Student: What is the target here, and what is the binder?

Tutor: The target is a DUF465 domain-containing protein from Gammaproteobacteria; DUF marks a domain of unknown function. The binder is a nanobody, a single antibody domain that makes its contacts mostly through three loops, CDR1 to CDR3.

Student: Here are the starting sequences, each numbered straight along its own chain.
Target: MANENDAANEEMTPAMRLMVLQSKHRGLDQKIAELQLQPYHNQLLIQRLKKEKLRLRDAIERTKDEMIPDLNA
Starting nanobody: QVQLVESGGGLVQAGGSLRLSCTASGYDSDDDFMAWYRQAPGKERELVAAITDDGNIMYADSVKGRFTISRDNTKNTVSLQMDSLKPEDTAVYYCNAYTLDISTIKFRQFWGQGTQVTVSS

Folding the sequences together gives this model.
Amino acid sequence: MANENDAANEEMTPAMRLMVLQSKHRGLDQKIAELQLQPYHNQLLIQRLKKEKLRLRDAIERTKDEMIPDLNA
Amino acid sequence: QVQLVESGGGLVQAGGSLRLSCTASGYDSDDDFMAWYRQAPGKERELVAAITDDGNIMYADSVKGRFTISRDNTKNTVSLQMDSLKPEDTAVYYCNAYTLDISTIKFRQFWGQGTQVTVSS
């Protein structure tokens, strides 16, 4: 890293994190649906993707909670 | 190890156009959220445009209708077409990418070195 911008590697805002999390959640929904339409189901893969989808859902809810100022009240 | 390389910056007259490109040189960057930020002298860095891996797009109000973000997942490239450029668009433009490890819900953020865009009247 050869410039001053390396010191400005900042955390994503909650709004941007939420956008990415929701995008990934929508992508997993579609992938699971596509896999379930195939004549040969990989049940282990589908179960793993469903677990990942739940983790994303939990993270989405936590990120929404970070964006609500009244949590301090 | 993802690295971002910007290109396409330069000097242009007001009303002109530029196209910025950013290529992610990495092995597993097909899930990246990619964005363009800009920073003018004496101002804070601001989001210009962003695109998710499923194609959801977001623009700053100041550039809506003039700038178009697009993504080529086959080459891990994001582009910013900038039309109807104004002197207030003068800034260093940075490519930004995020990857998410779904297993841990950890984000990793990568920045390019920046490319100068100068719009003269």

Student: What does the target's site look like?

Tutor: It is mostly helical. One stretch offers the greasy residues M12, M16, M19, V20 and L21, with polar S23 and basic K24 and R26 close by. A second stretch adds E52, R55, L56 and A59. In the starting pose, binder D31 pairs with target K24, D54 pairs with R26, and F33 and F107 cover greasy residues. Everything we discuss, structures and outcomes alike, is computed: none of these nanobodies has been made or tested.

Student: The first variant is T52V in CDR2 plus Y98R in CDR3. Is it an upgrade?

Tutor: Yes, a predicted upgrade, and it becomes the current lead. T52 touches target M19 and S23; V52 touches M19 and V20 instead. Y98 rests against M12 and M16, while R98 keeps M12 and hydrogen-bonds to the backbone of E10. That new polar contact may help, but the whole pose shifts and the mutations came together, so neither earns the credit alone.

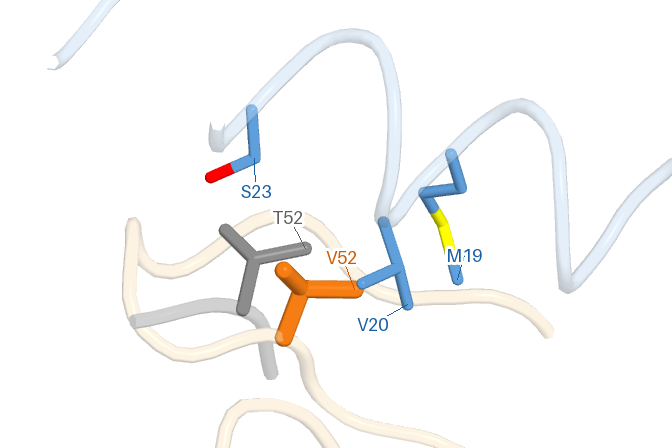
T52V in CDR2, with the old side chain gray, the new one orange and target residues M19, V20 and S23 blue. These views use one predicted model apiece and draw its polar contacts as dashes; the discussion ignores those that don't recur across predictions.

Student: On that lead, take L100T plus F107Q, both in CDR3. Does the pair favour or disfavour binding?

Tutor: It disfavours binding, by a large predicted margin, so the lead stands. L100 grazes target L21, K24 and L56, and F107 lies against M12, R17 and V20. The variant has no reliable pose, so its new contacts can't be read. Plausibly, two polar side chains are a poor exchange for greasy ones here.

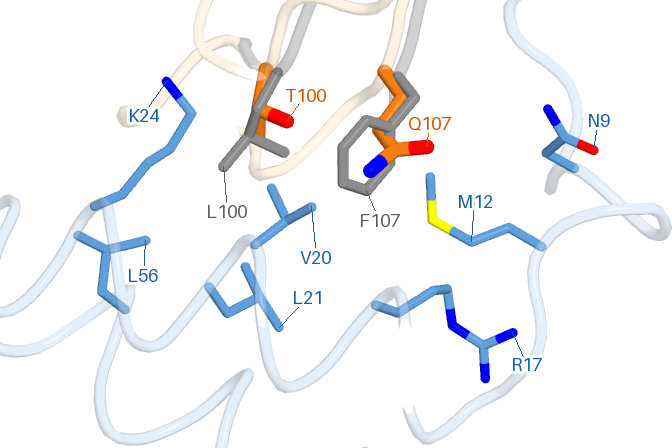
L100T and F107Q in CDR3, near target residues M12, R17, V20, L21, K24 and L56.

Student: How would you tag D32Y in CDR1 plus D54W and M58W in CDR2: better, worse or tie?

Tutor: Worse, and far worse in the prediction; the lead is unchanged. D32 forms a salt bridge with target K24, D54 does so with R26 and also hydrogen-bonds to S23, and M58 sits against A15, M16 and M19. The modelled replacements have no trustworthy placement. One likely cost is charge: neither tyrosine nor tryptophan can pair with a basic residue as aspartate does.

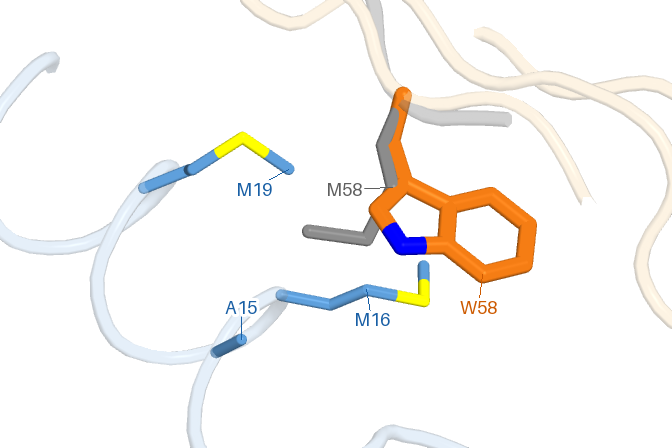
M58W in CDR2, beside target residues A15, M16 and M19.

Student: Would you keep or drop S103T plus I105S plus F110S, all in CDR3?

Tutor: Drop it; predicted binding suffers badly. S103 only brushes target R55, I105 nestles against R55 and A59, and F110 has no steady contact with the target. Again the model settles on no dependable pose. Small, polar serine is probably a weak substitute for greasy isoleucine at 105, though the trio can't be separated.

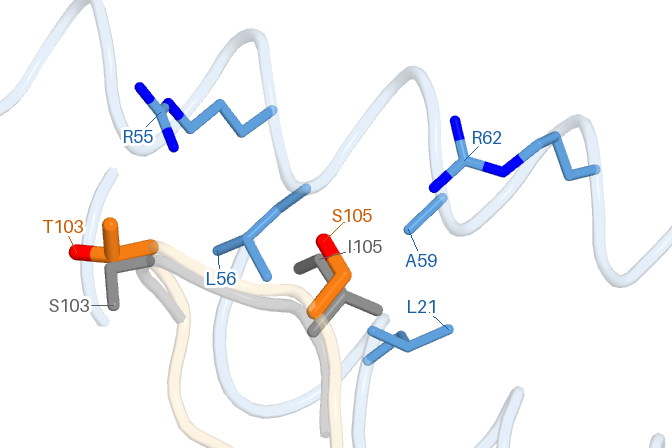
S103T and I105S in CDR3, near target residues R55, L56 and A59.

Student: Is R98K plus I102R, again in CDR3, an upgrade?

Tutor: No, a predicted downgrade, so neither mutation is carried forward. K98 still touches target M12 but loses the hydrogen bond to the backbone of E10. I102 had rested on E52 and L56; R102 instead ends up close to K24. Two positive charges there would be expected to repel. A new salt bridge from binder D53 to K24 doesn't rescue the variant.

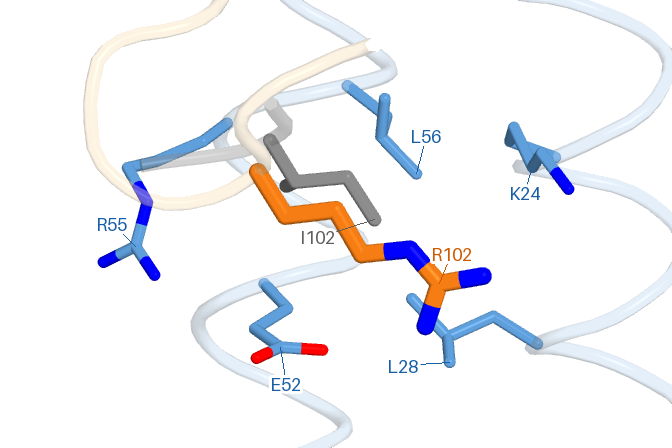
I102R in CDR3, near target residues K24, E52, R55 and L56.

Student: Now three CDR2 mutations: V52T plus D54L plus N56D. Do they favour or disfavour binding?

Tutor: They favour binding in the prediction, and all three join the current lead. T52 keeps target M19 and V20 and adds a hydrogen bond to S23. L54 gives up D54's salt bridge with R26 and hydrogen bond to S23, but still lies against both residues. D56 takes over those polar roles and touches M19, where N56 made only glancing contact. An acid may simply suit 56 better than 54.

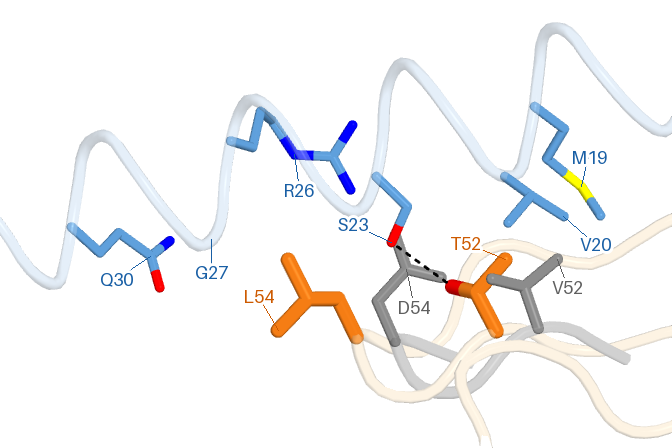
V52T and D54L in CDR2, near target residues M19, V20, S23 and R26.

Student: What tag goes on T52S and L54R in CDR2 plus S103M in CDR3?

Tutor: Worse, by a wide predicted margin; the lead stays put. S52 keeps the hydrogen bond to target S23 but loses M19 and V20. R54 reaches S23, R26 and G27, and M103 gains a firmer hold on R55. Binder F33 also picks up M19. The likeliest problem is like charge, with R54 set against R26.

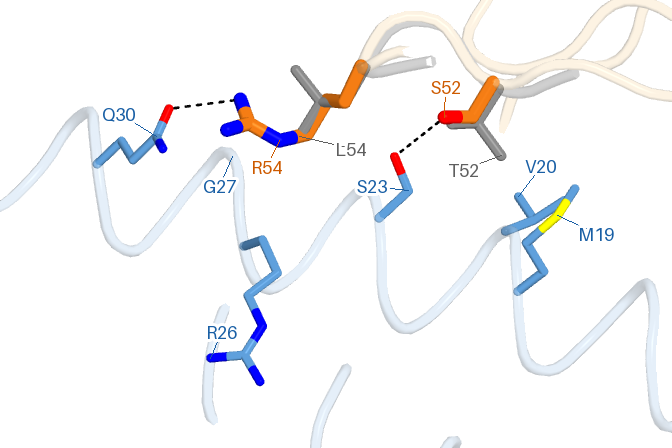
T52S and L54R in CDR2, near target residues M19, V20, S23, R26 and G27.

Student: In CDR3, would you keep or drop R98Y plus I102V plus Q109A?

Tutor: Drop it; binding is predicted to weaken. Y98 hydrogen-bonds to the backbone of target M12 rather than E10, and still touches M12. V102 keeps all of I102's contacts: K24, E52 and L56. Position 109 makes only fleeting contacts either way. F33 gains M19 and F107 gains L21, while D32 loses some contact with K24. These changes don't clearly explain the loss.

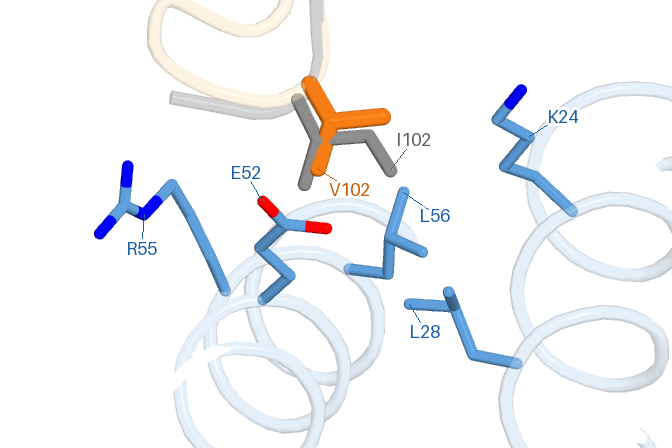
I102V in CDR3, beside target residues K24, E52, R55 and L56.

Student: Is R98D plus F107Y, both in CDR3, an upgrade?

Tutor: No, a large predicted downgrade, and the lead holds. R98 had its hydrogen bond to the backbone of target E10 and its contact with M12; F107 had M12, R17 and V20. No reliable pose emerges for the variant. Aspartate would bring a negative charge towards a stretch containing E10 and E11, which plausibly hurts, but F107Y may share the blame.

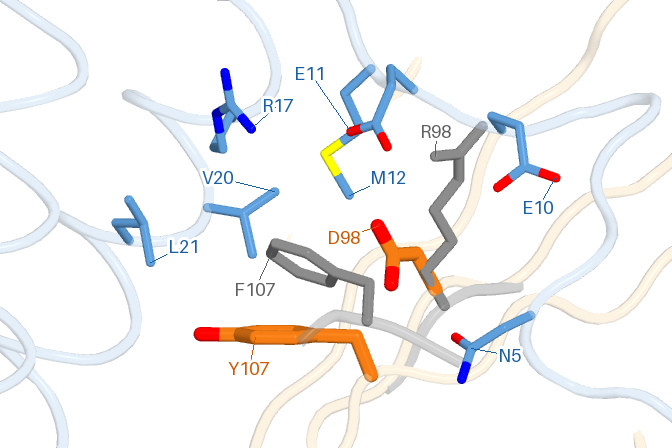
R98D and F107Y laid onto the earlier design's pose, near target residues E10, E11, M12, R17 and V20.

Student: What about D32G in CDR1, L54Q in CDR2 and F107L in CDR3: do they favour or disfavour binding?

Tutor: They disfavour it strongly in the prediction, so none is kept. G32 has no steady contact, although binder D31 picks up the salt bridge to target K24 and D30's backbone hydrogen-bonds to it. Q54 holds S23 but not R26. L107 keeps M12, loses R17 and V20, and gains a backbone hydrogen bond to N9. Leucine, smaller than phenylalanine and not aromatic, probably covers this patch less well.

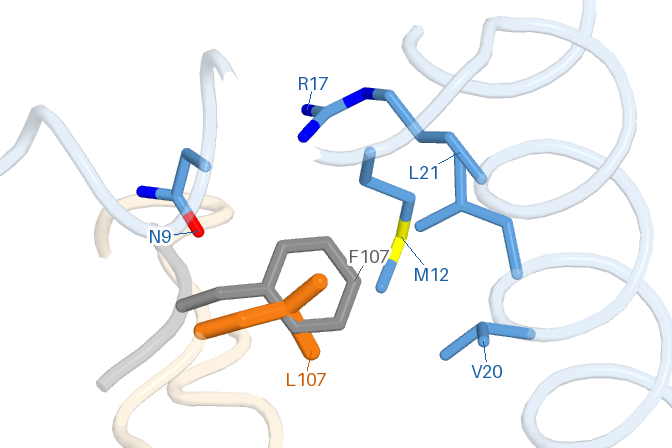
F107L in CDR3, near target residues N9, M12, R17 and V20.

Student: Tag D56Q in CDR2 plus R98L in CDR3: better, worse or tie?

Tutor: Worse, as predicted; the lead remains. Q56 still hydrogen-bonds to target S23 but loses M19 and the salt bridge with R26, since glutamine carries no charge. L98 touches M12 and M16 without the hydrogen bond to E10's backbone. D31 replaces D32 as K24's partner. Either mutation could be responsible.

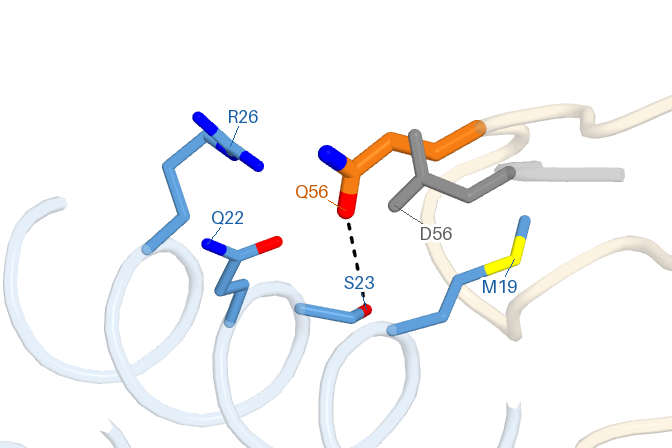
D56Q in CDR2, near target residues M19, S23 and R26.

Student: Would you keep or drop R98Y plus S103A in CDR3?

Tutor: Drop it; predicted binding suffers. A103 skims target R55 just as S103 does, so the contacts point more towards position 98. There, Y98 adds M16 to M12 but loses the hydrogen bond to the backbone of E10. Tyrosine also lacks arginine's positive charge, which may matter beside an acidic stretch.

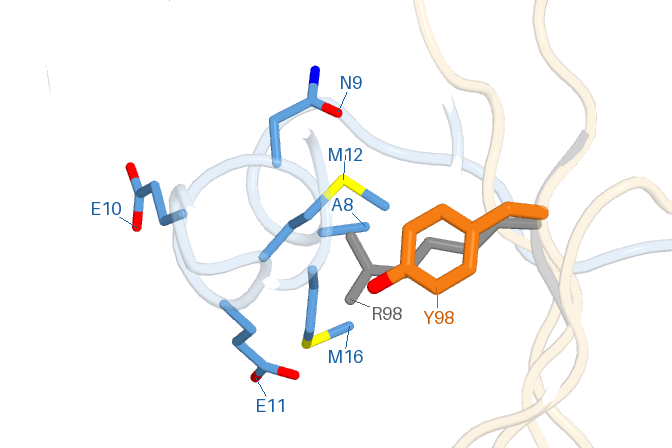
R98Y in CDR3, near target residues E10, E11, M12 and M16.

Student: Is F33D in CDR1, with T52S in CDR2 and R98L in CDR3, an upgrade?

Tutor: No, a predicted downgrade. D33 keeps target V20 but loses M12 and M16, S52 keeps only the hydrogen bond to S23, and L98 trades its hydrogen bond to E10's backbone for contact with V20. K24 loses D32 but gains a salt bridge with D53. A charged aspartate seems a poor match for the greasy patch facing 33. The lead is unchanged.

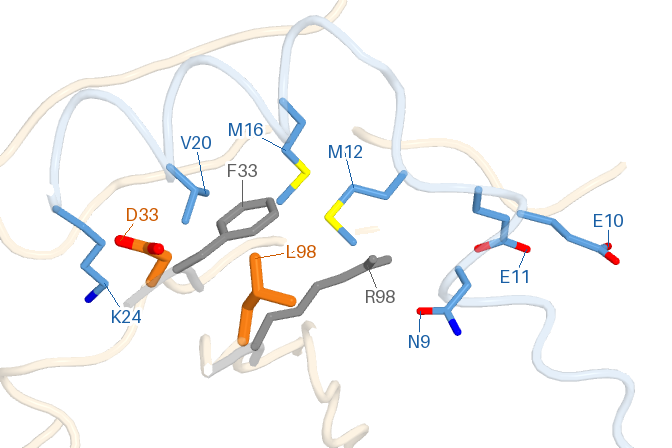
F33D in CDR1 and R98L in CDR3, near target residues E10, M12, M16 and V20.

Student: Does F33L in CDR1 plus K106T in CDR3 favour or disfavour binding?

Tutor: It favours binding in the prediction, and both mutations enter the current lead. L33 keeps target M16 and V20 but lets go of M12. Position 106 has no steady contact before or after. Elsewhere, S103's backbone gains a hydrogen bond to R55, while L54 loses S23. Leucine at least stays greasy, but the contacts don't clearly account for the gain.

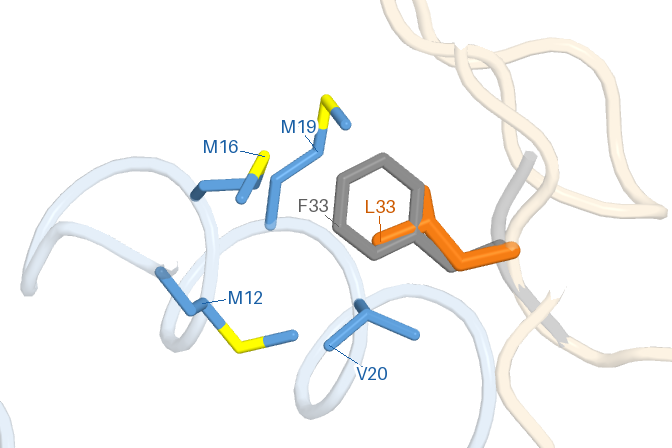
F33L in CDR1, beside target residues M12, M16, M19 and V20.

Student: Which tag fits D30E in CDR1 plus I102V in CDR3?

Tutor: Tie, by the prediction, so the lead stays as it was. Position 30 has no steady contact with either acid. V102 keeps target K24, E52 and L56 but loses R55. I105 gains L56, while S103's backbone hydrogen bond to R55 disappears. Valine is slightly smaller than isoleucine but just as greasy, which fits a neutral result.

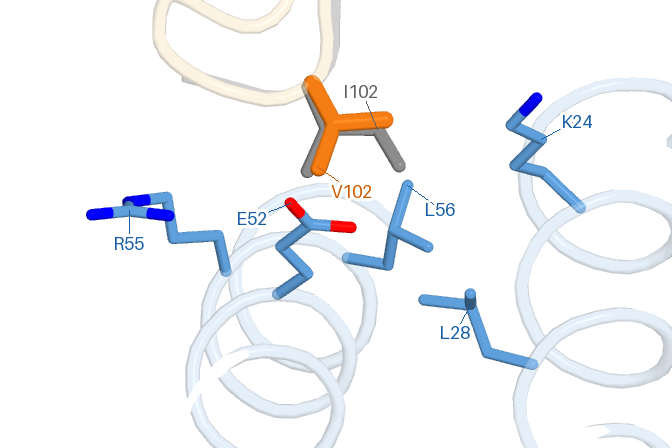
I102V in CDR3, near target residues K24, E52, R55 and L56.

Student: Would you keep or drop L33W in CDR1 plus I105L in CDR3?

Tutor: Drop it; binding is predicted to suffer badly. Yet W33 touches target M12 as well as M16 and V20, and L105 keeps A59 while gaining a backbone hydrogen bond to R17. The only listed loss is L100's contact with L21. Tryptophan's bulk may be awkward here, but the contacts don't show why the drop is so large.

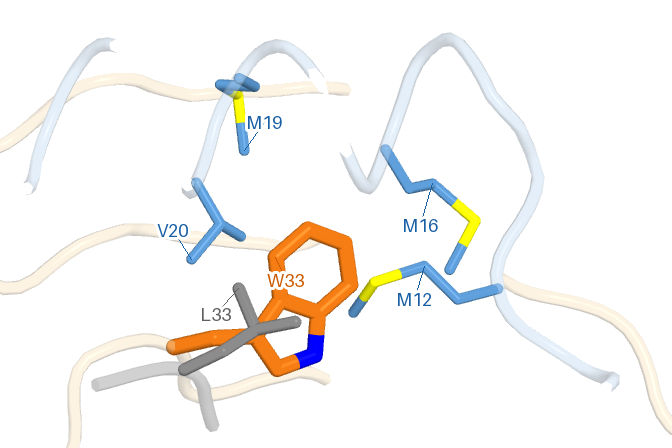
L33W in CDR1, near target residues M12, M16, M19 and V20.

Student: Is I102V plus S103R plus Q109A in CDR3 an upgrade?

Tutor: No, more of a sidegrade in the prediction, so the lead is kept. V102 again loses only target R55. R103 merely brushes R55, without the backbone hydrogen bond, and A109 drops a faint contact with A8. I105 gains L56. Modest losses and one gain fit a near-even result.

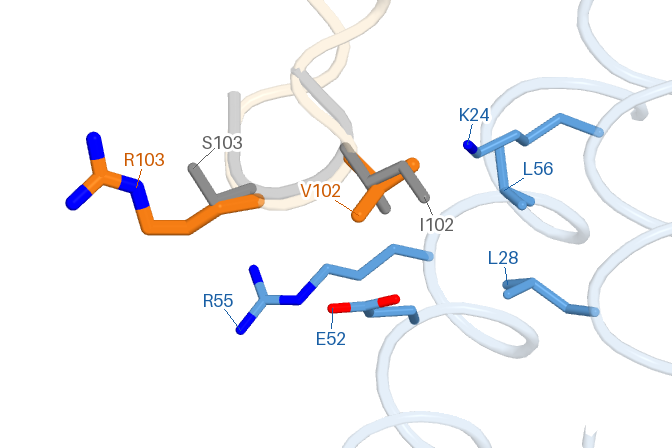
I102V and S103R in CDR3, near target residues K24, E52, R55 and L56.

Student: So which design finishes as the best?

Tutor: The lead set by F33L plus K106T. Relative to the start it carries F33L, D54L, N56D, Y98R and K106T, with T52 back to its original residue. It is predicted to bind far better than the start, though its modelled interface is only moderately confident.
Final nanobody: QVQLVESGGGLVQAGGSLRLSCTASGYDSDDDLMAWYRQAPGKERELVAAITDLGDIMYADSVKGRFTISRDNTKNTVSLQMDSLKPEDTAVYYCNARTLDISTITFRQFWGQGTQVTVSS

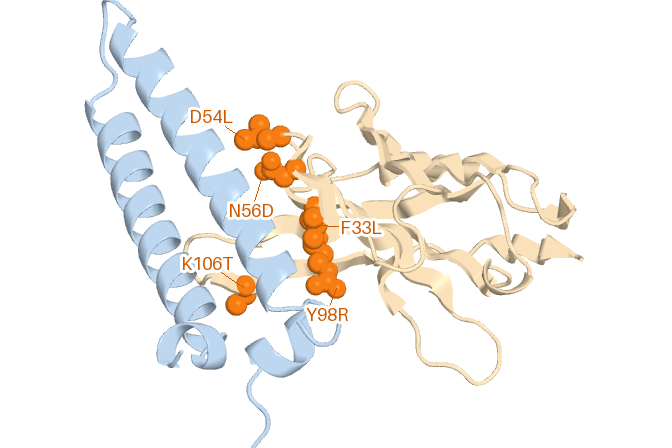
The whole final complex, with the target pale blue, the binder pale orange and the side chains that differ from the start as orange spheres.

Student: What does this target want from a binder, then?

Tutor: The predictions favor acids facing its basic residues: D32 for target K24 and D56 for R26. Between them, T52 combines contact with M19 and V20 and a hydrogen bond to S23; serine there appears only in losing variants. At 54, leucine sits in the best design, while arginine, glutamine and tryptophan all came with large losses.

For the greasy patch, they favor leucine at 33 and phenylalanine at 107. Aspartate or tryptophan at 33, and glutamine, tyrosine or leucine at 107, all fell in losing groups. Isoleucine suits 105, and 102 accepts isoleucine or valine. Arginine looks best at 98, where lysine, leucine, tyrosine and aspartate all lost, always in company.

What to avoid is mostly mismatched charge: a positive side chain at 102 near K24 or at 54 near R26, or a negative one at 98. Because mutations were nearly always tested together, treat these as leanings rather than rules.